The target was the FDX-ACB domain of the phenylalanine--tRNA ligase beta subunit from Nitrosococcus oceani, part of the enzyme that attaches phenylalanine to its tRNA. The site lay along a helix near the domain's C-terminus and took in the neighboring loops.

Target sequence: SKFPAIRRDIAFLVNANIPVQVVFDCLKGCESDILKEFQLFDVYTGKGIDPDKKSLALKLILQHPSYTLTDDRVNIFIERVMALLVTELGAIIR

Starting design, an 88-residue minibinder: QSRKDYARERLGLGPDEFVLLGDGVPLSPEMAKLILEASREIYNGGITTEEEALAVAERLIKENPNLSDEEIEILRKMALKFLKFKNQ

Predicted starting complex, target first:
Amino acid sequence: SKFPAIRRDIAFLVNANIPVQVVFDCLKGCESDILKEFQLFDVYTGKGIDPDKKSLALKLILQHPSYTLTDDRVNIFIERVMALLVTELGAIIR
Amino acid sequence: QSRKDYARERLGLGPDEFVLLGDGVPLSPEMAKLILEASREIYNGGITTEEEALAVAERLIKENPNLSDEEIEILRKMALKFLKFKNQ
């Protein structure tokens, strides 16, 4: 694309027994014109996290093929991704 | 016409706008906010019963009078689902 890419990081808790690949499959199955890639960059278990939970942090790269994304459109997209994770996987947003 | 194209038409979204499919009904930007709000209240609160979880949904429904019957039912279902996840 000729238009700028935007990075956003998201973090959320899931049950520790949910494989990271299930999270990836959920995001891959999301039909989106703007989610170009995503990458897990942190997994945290330990102090401050219930023993049956884990914290995941993902980098999202957002870009539209036909126009420059505004902050408003990005915020709306991020909220919808978070809602998807909450509804499909029982993710917990702090 | 795909499920996502149909969903965009129902939600009044343009062809370039993101559509998410959750629980068989596309999530509008408004519903995404309400679902996240309900999730935070149920997970972070002392909510332990279905009646308490449904009360969260009913308050959000009252505050958002333009929700369709389908959106209302989704919010109720999600509140109970979040309680179920919390109790796992």

The target's helix displayed small or nonpolar side chains, including M82, A83, L84 and V86, alongside the charged E79 and R80. The binder covered it mainly with a long loop and its second and fourth helices. All structures and outcomes here were computed rather than measured, and binding changes reflect how a prediction rated each mutant's interface.

The first mutant, R8M in the binder's first helix, left predicted binding about the same. The arginine had only grazed the target's D33, and methionine found no lasting partner, so the charge seemed to matter little. The starting design was retained.

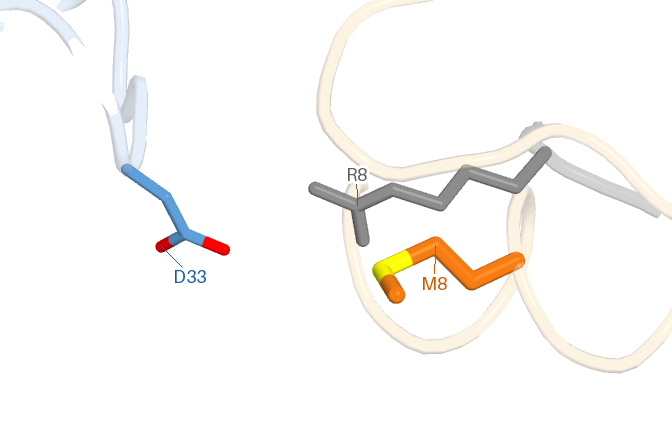
R8M near the target's D33, with the old side chain in gray, the new one in orange and target residues in blue. Dashes in these pictures mark polar contacts in a single prediction; only those that persist from model to model count as bonds in the text.

L36E, in the second helix, weakened the modelled interaction. The leucine had rested against the target's E79, M82 and A83, whereas the mutant could not be placed with confidence. Glutamate probably suited this spot poorly, bringing a charge onto nonpolar surface beside another acid.

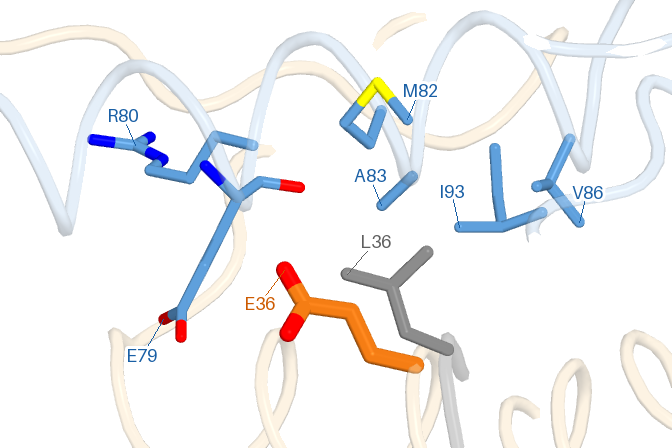
L36E laid onto the earlier pose, with target residues including E79, M82 and A83.

L20F/F85R came out ahead in the prediction and became the best design so far. In the loop, L20 had lain against the target's C30, R80 and L84, while phenylalanine only brushed L84. In the fourth helix, arginine preserved the contact with target G90 and added a hydrogen bond to the backbone of V86, which phenylalanine's side chain cannot make. The binder's D16 also gained a hydrogen bond to target Y67 and a salt bridge to R73, though I35 and K81 lost their hold on target T87. Neither change could be credited alone.

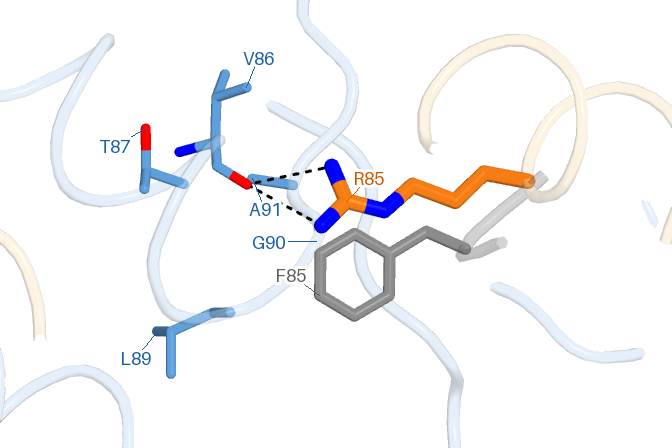
F85R beside target residues including V86, L89 and G90.

With L27V, computed binding went down. This loop leucine had touched the target's A83 and L84 while its backbone hydrogen-bonded to R80. The mutant's placement was uncertain, but the shorter valine, which branches close to the backbone, may have fitted that surface less well.

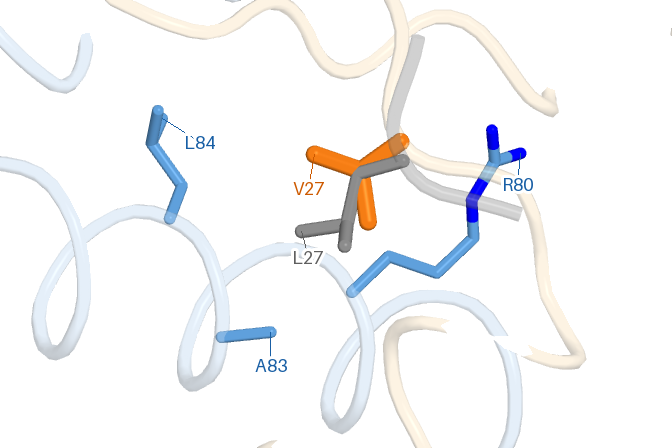
L27V facing the target's R80, A83 and L84.

A32V/Y43E was predicted to bind more weakly, and no reliable binding arrangement emerged. In the second helix, A32 had sat against the target's R80 and Y43 against I92. Valine might have crowded the first spot, or glutamate might have made a poor partner for the nonpolar isoleucine.

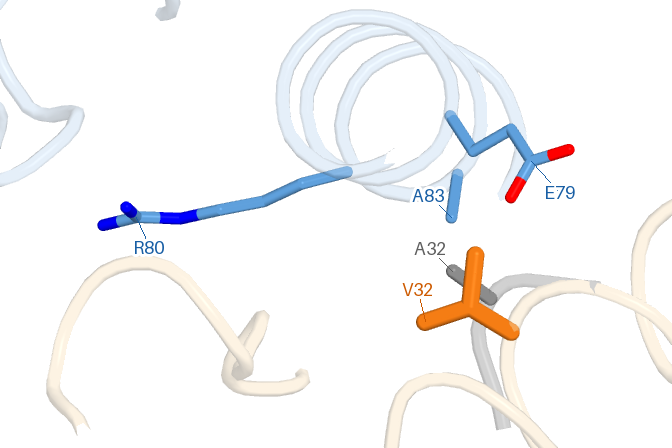
A32V next to the target's E79, R80 and A83.

R3I/L36E fell far behind in the prediction. The binder's R3 had made only glancing contact with target E31, while L36 had covered E79, M82 and A83. The model could not settle on a pose. L36E had already been unfavorable alone, and removing a positive charge near E31 may have compounded it.

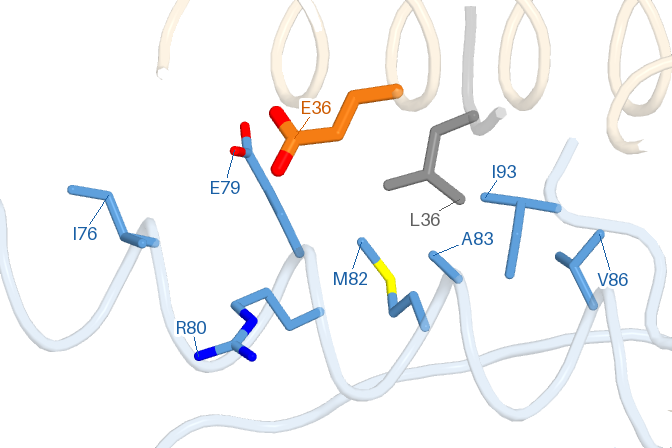
L36E from R3I/L36E, laid onto the earlier pose by the target's E79, M82 and A83.

E30L made no real difference to computed binding and was not kept. Neither side chain at this second-helix position engaged the target consistently, although the binder's L27 lost contact with target L84. The added hydrophobic group apparently had nothing to rest on.

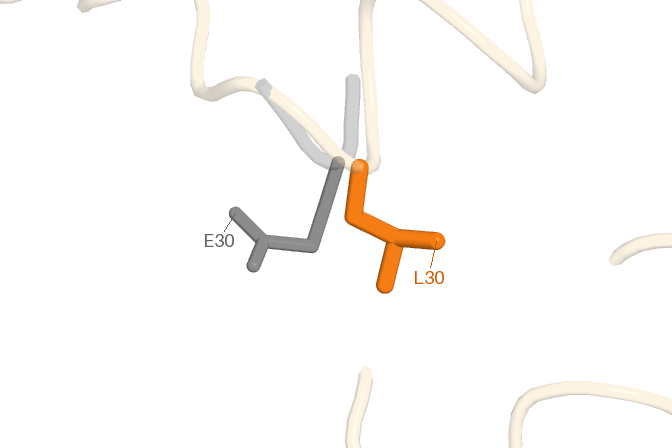
E30L, with no target residue close enough to be drawn.

F18N/L36N was predicted to diminish binding sharply and left the binder's position in doubt. The loop residue F18 had lightly touched the target's C30, E31 and R80. Asparagine at 36 put a polar group where leucine had met M82 and A83, suggesting that even an uncharged one was unwelcome, though the lost aromatic ring could also have contributed.

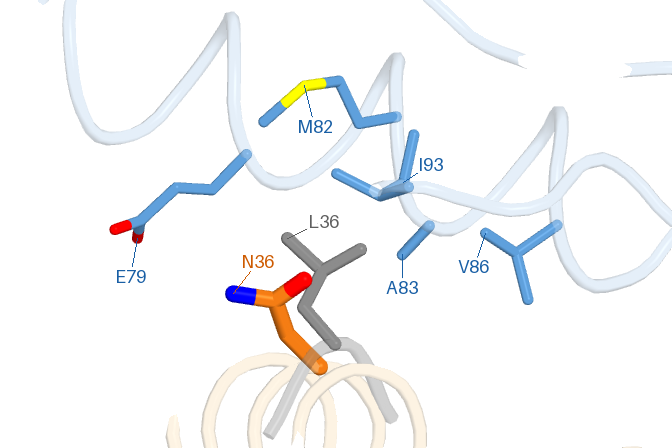
L36N laid onto the earlier pose, with target residues including E79, M82 and A83.

For E17N/R85E, the modelled interaction got weaker. Loop position 17 kept its backbone hydrogen bond to the target's R80. Glutamate at 85, however, lost the bond to the backbone of target V86 and scarcely reached G90. A carboxylate cannot donate a hydrogen bond to a backbone carbonyl, making R85E a plausible cause, although E17N also removed a negative charge near R80.

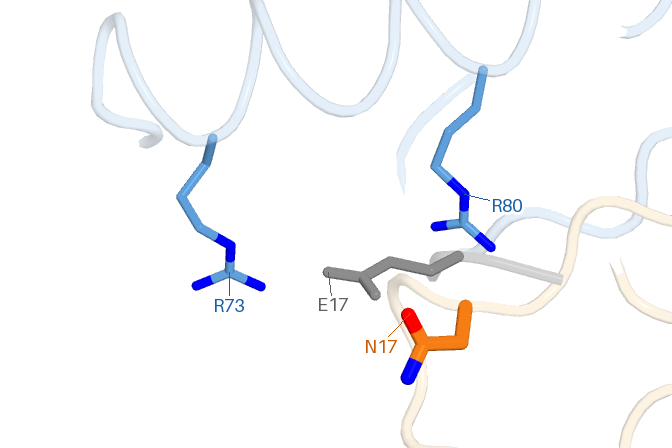
E17N near the target's R73 and R80.

D16V/R40F sent computed binding steeply down, with no dependable pose. From the loop, D16 had touched the target's I34, hydrogen-bonded to Y67 and paired with R73, and valine could replace neither polar interaction. R40, in the second helix, had merely skimmed target I93 and R94, so D16V seemed the likelier culprit, without being tested alone.

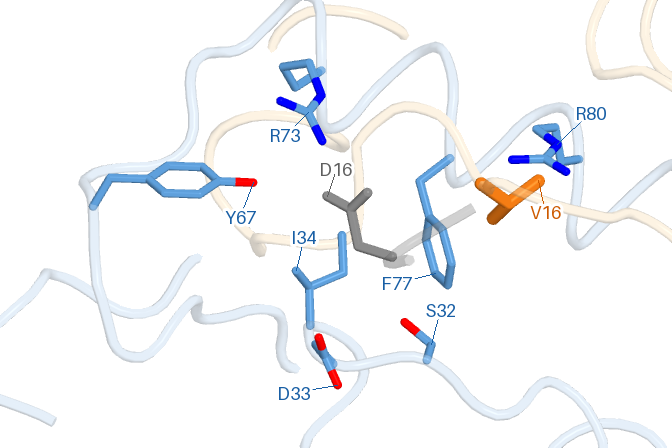
D16V laid onto the earlier pose, among target residues including I34, Y67 and R73.

S28D/Y43L was predicted to bind much more weakly. The binder's S28, just before the second helix, had been at the fringe of target R80, and Y43 had leaned on I92. Leucine may have lacked the ring's reach, or aspartate may have disturbed the loop, but the mutant's geometry was too uncertain to tell.

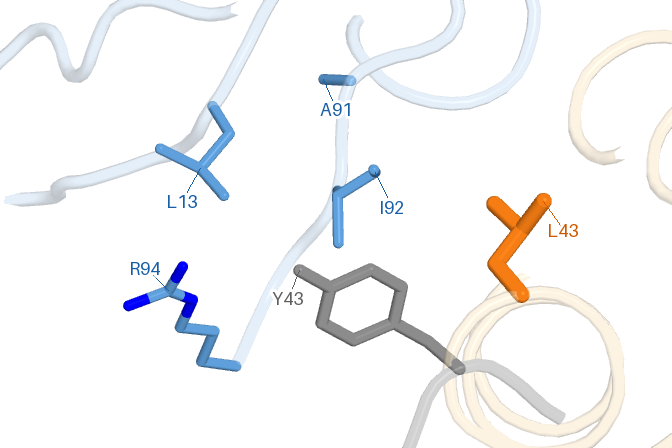
Y43L beside the target's L13, A91, I92 and R94.

G22Y/Q88Y came out behind in the prediction. The backbone of the binder's G22 had hydrogen-bonded to target E88, whereas tyrosine lay against T87 instead. At the binder's tail, Q88 had lacked a steady partner, and tyrosine only grazed target D52 and K53. The binder's F18 gained packing, but D16 lost its contacts with target I34, Y67 and R73, suggesting that the loop had shifted.

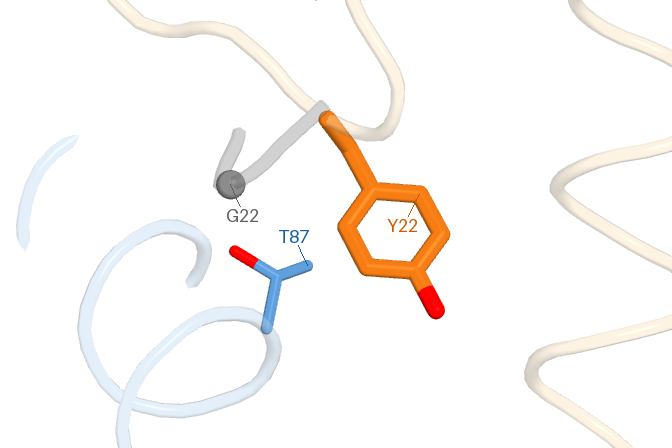
G22Y by the target's T87, with the old binder laid onto the new pose.

G22A/R85K also lowered computed binding. Alanine, like tyrosine, traded the bond to target E88 for contact with T87, and D16 lost the same partners, despite new contacts from the binder's K4, F18 and F20. The loop may need the backbone freedom of glycine. Lysine at 85 kept the charge but not the bond to the target's V86 backbone, so either change could have been responsible.

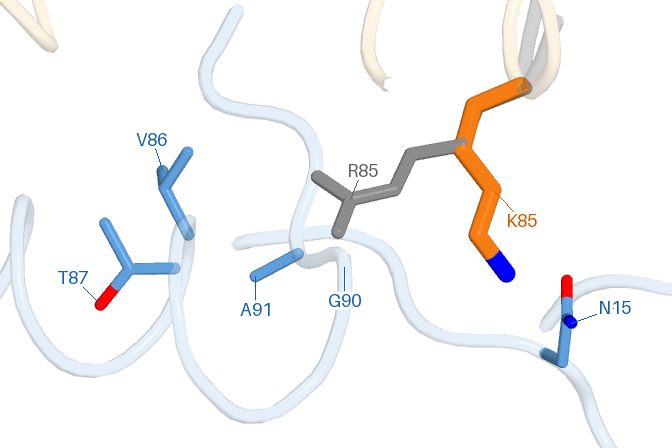
R85K near target residues including N15, V86 and G90.

The modelled interaction became far weaker with L36A/R40Y, and the binder could not be confidently positioned. Alanine removed most of the side chain that had covered the target's E79, M82 and A83, while tyrosine replaced an arginine at the margin of I93 and R94. The result was consistent with position 36 needing nonpolar bulk, though R40Y may have shared the blame.

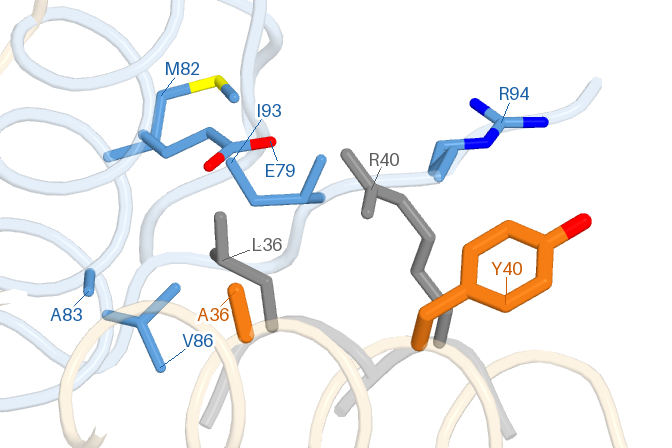
L36A/R40Y laid onto the earlier pose, with target residues including M82, A83, I93 and R94.

L27I was predicted to diminish binding. Isoleucine retained the backbone bond to the target's R80 and the contact with A83, but lost L84. Elsewhere, the binder's I35 gained target T87 and D16 lost I34. Since isoleucine and leucine are the same size, shape probably mattered: like valine, isoleucine branches next to the backbone.

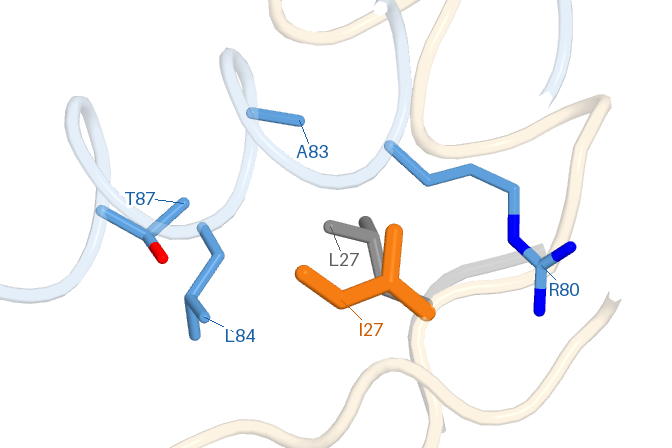
L27I facing the target's R80, A83, L84 and T87.

E17D/F82V was predicted to bind more tightly and replaced the best design so far. Position 17 lost its steady backbone bond to the target's R80, and valine in the fourth helix had less contact with V86 than phenylalanine had. Those losses did not explain the gain. The helix may have settled differently: the binder's M78 now met target V86 and K81 hydrogen-bonded to the backbone of T87 and E88, although R85 gave up its bond to V86.

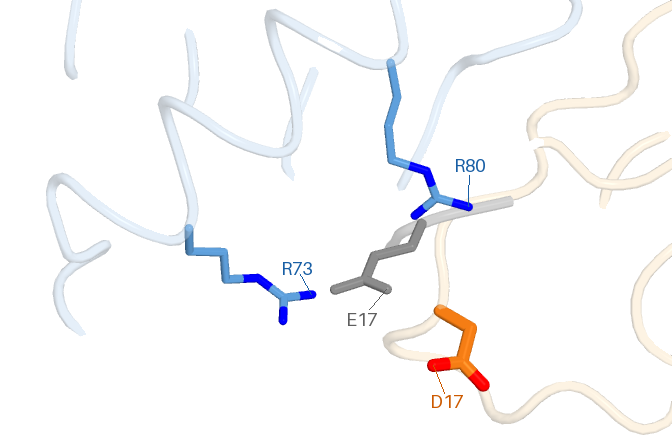
E17D near the target's R73 and R80.

G14P strengthened the modelled interaction and was carried forward. Neither glycine nor proline had a steady target contact, but the binder's D16 gained packing against target H64, L27 against R80 and K81 against E88, while K4 lost E31. Proline restricts the backbone and may have helped hold the loop in a favorable shape.

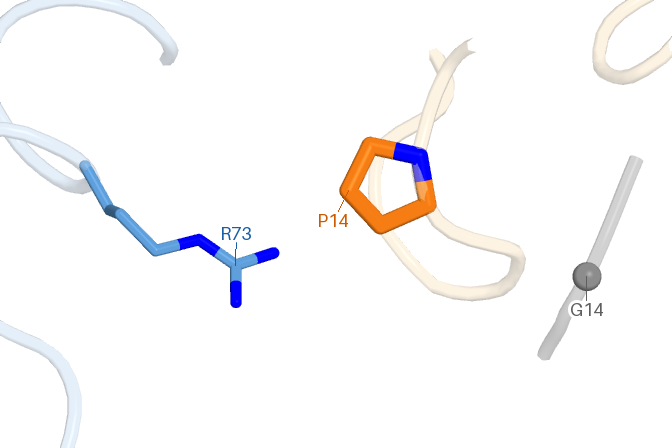
G14P near the target's R73, with the old binder laid onto the new pose.

P15A/A32K dropped well behind in the prediction, without a trustworthy pose. The binder's P15 had only brushed target D33, but alanine could have loosened the loop. Lysine at 32 put a long, positive side chain where alanine had fitted against target R80. As with valine earlier, crowding was possible, here with charge repulsion added.

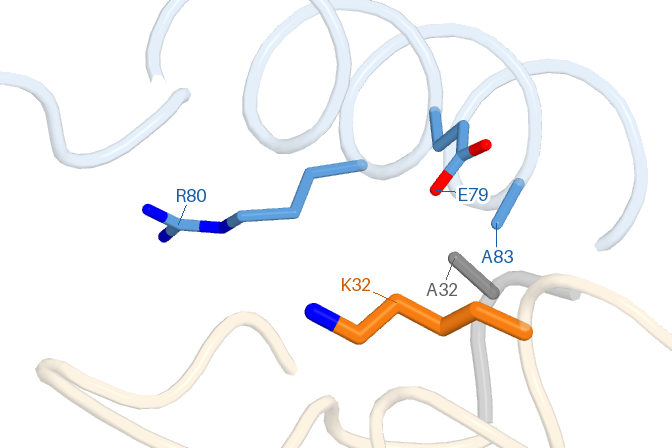
A32K next to the target's E79, R80 and A83.

With L27M/I35M, computed binding went down markedly. Methionine at 27 kept leucine's contacts with the target's R80, A83 and L84, while position 35 in the second helix kept A83 and exchanged V86 for T87. The binder's L21 lost target L84, K81 lost its packing on E88, and K33 still touched E79 but without a salt bridge. Two flexible methionines may have fitted less snugly, though the contacts only partly explained so large a drop.

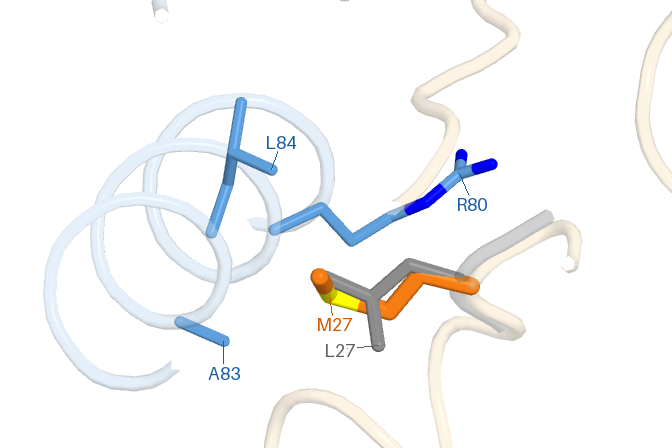
L27M facing the target's R80, A83 and L84.

The best design overall combined G14P, E17D, L20F, F82V and F85R, and was predicted to bind far more tightly than the start, with a confidently modelled interface.

Final design: QSRKDYARERLGLPPDDFVFLGDGVPLSPEMAKLILEASREIYNGGITTEEEALAVAERLIKENPNLSDEEIEILRKMALKVLKRKNQ

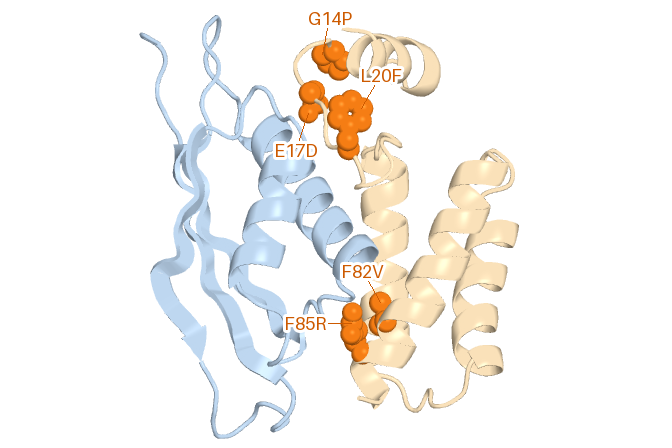
The whole final complex, with the target in pale blue, the binder in pale orange and side chains that differ from the start as orange spheres.

For this target, the predictions favored nonpolar cover over the helix surface around M82, A83, L84 and V86. The clearest preferences were for leucine at binder positions 27 and 36, each supported by single changes. Evidence from paired changes also favored keeping isoleucine at 35, a small alanine at 32 against target R80, and tyrosine at 43 against target I92.

Around that core, the predictions favored well-placed polar groups. In the final model, the binder's D16 engaged target H64, Y67 and R73, while K33 paired with target E79, and D17 with R80, although that contact had not been steady when D17 first appeared. The binder's K81 and R85 donated hydrogen bonds to the target backbone at the end of its helix. Loop shape seemed important too, with proline favored at binder position 14 and glycine at 22. The changes to avoid, as predicted, were polar or very small residues at 36, valine or isoleucine at 27 and, less certainly, added bulk at 22 or 32 and the loss of aspartate at 16 or arginine at 85.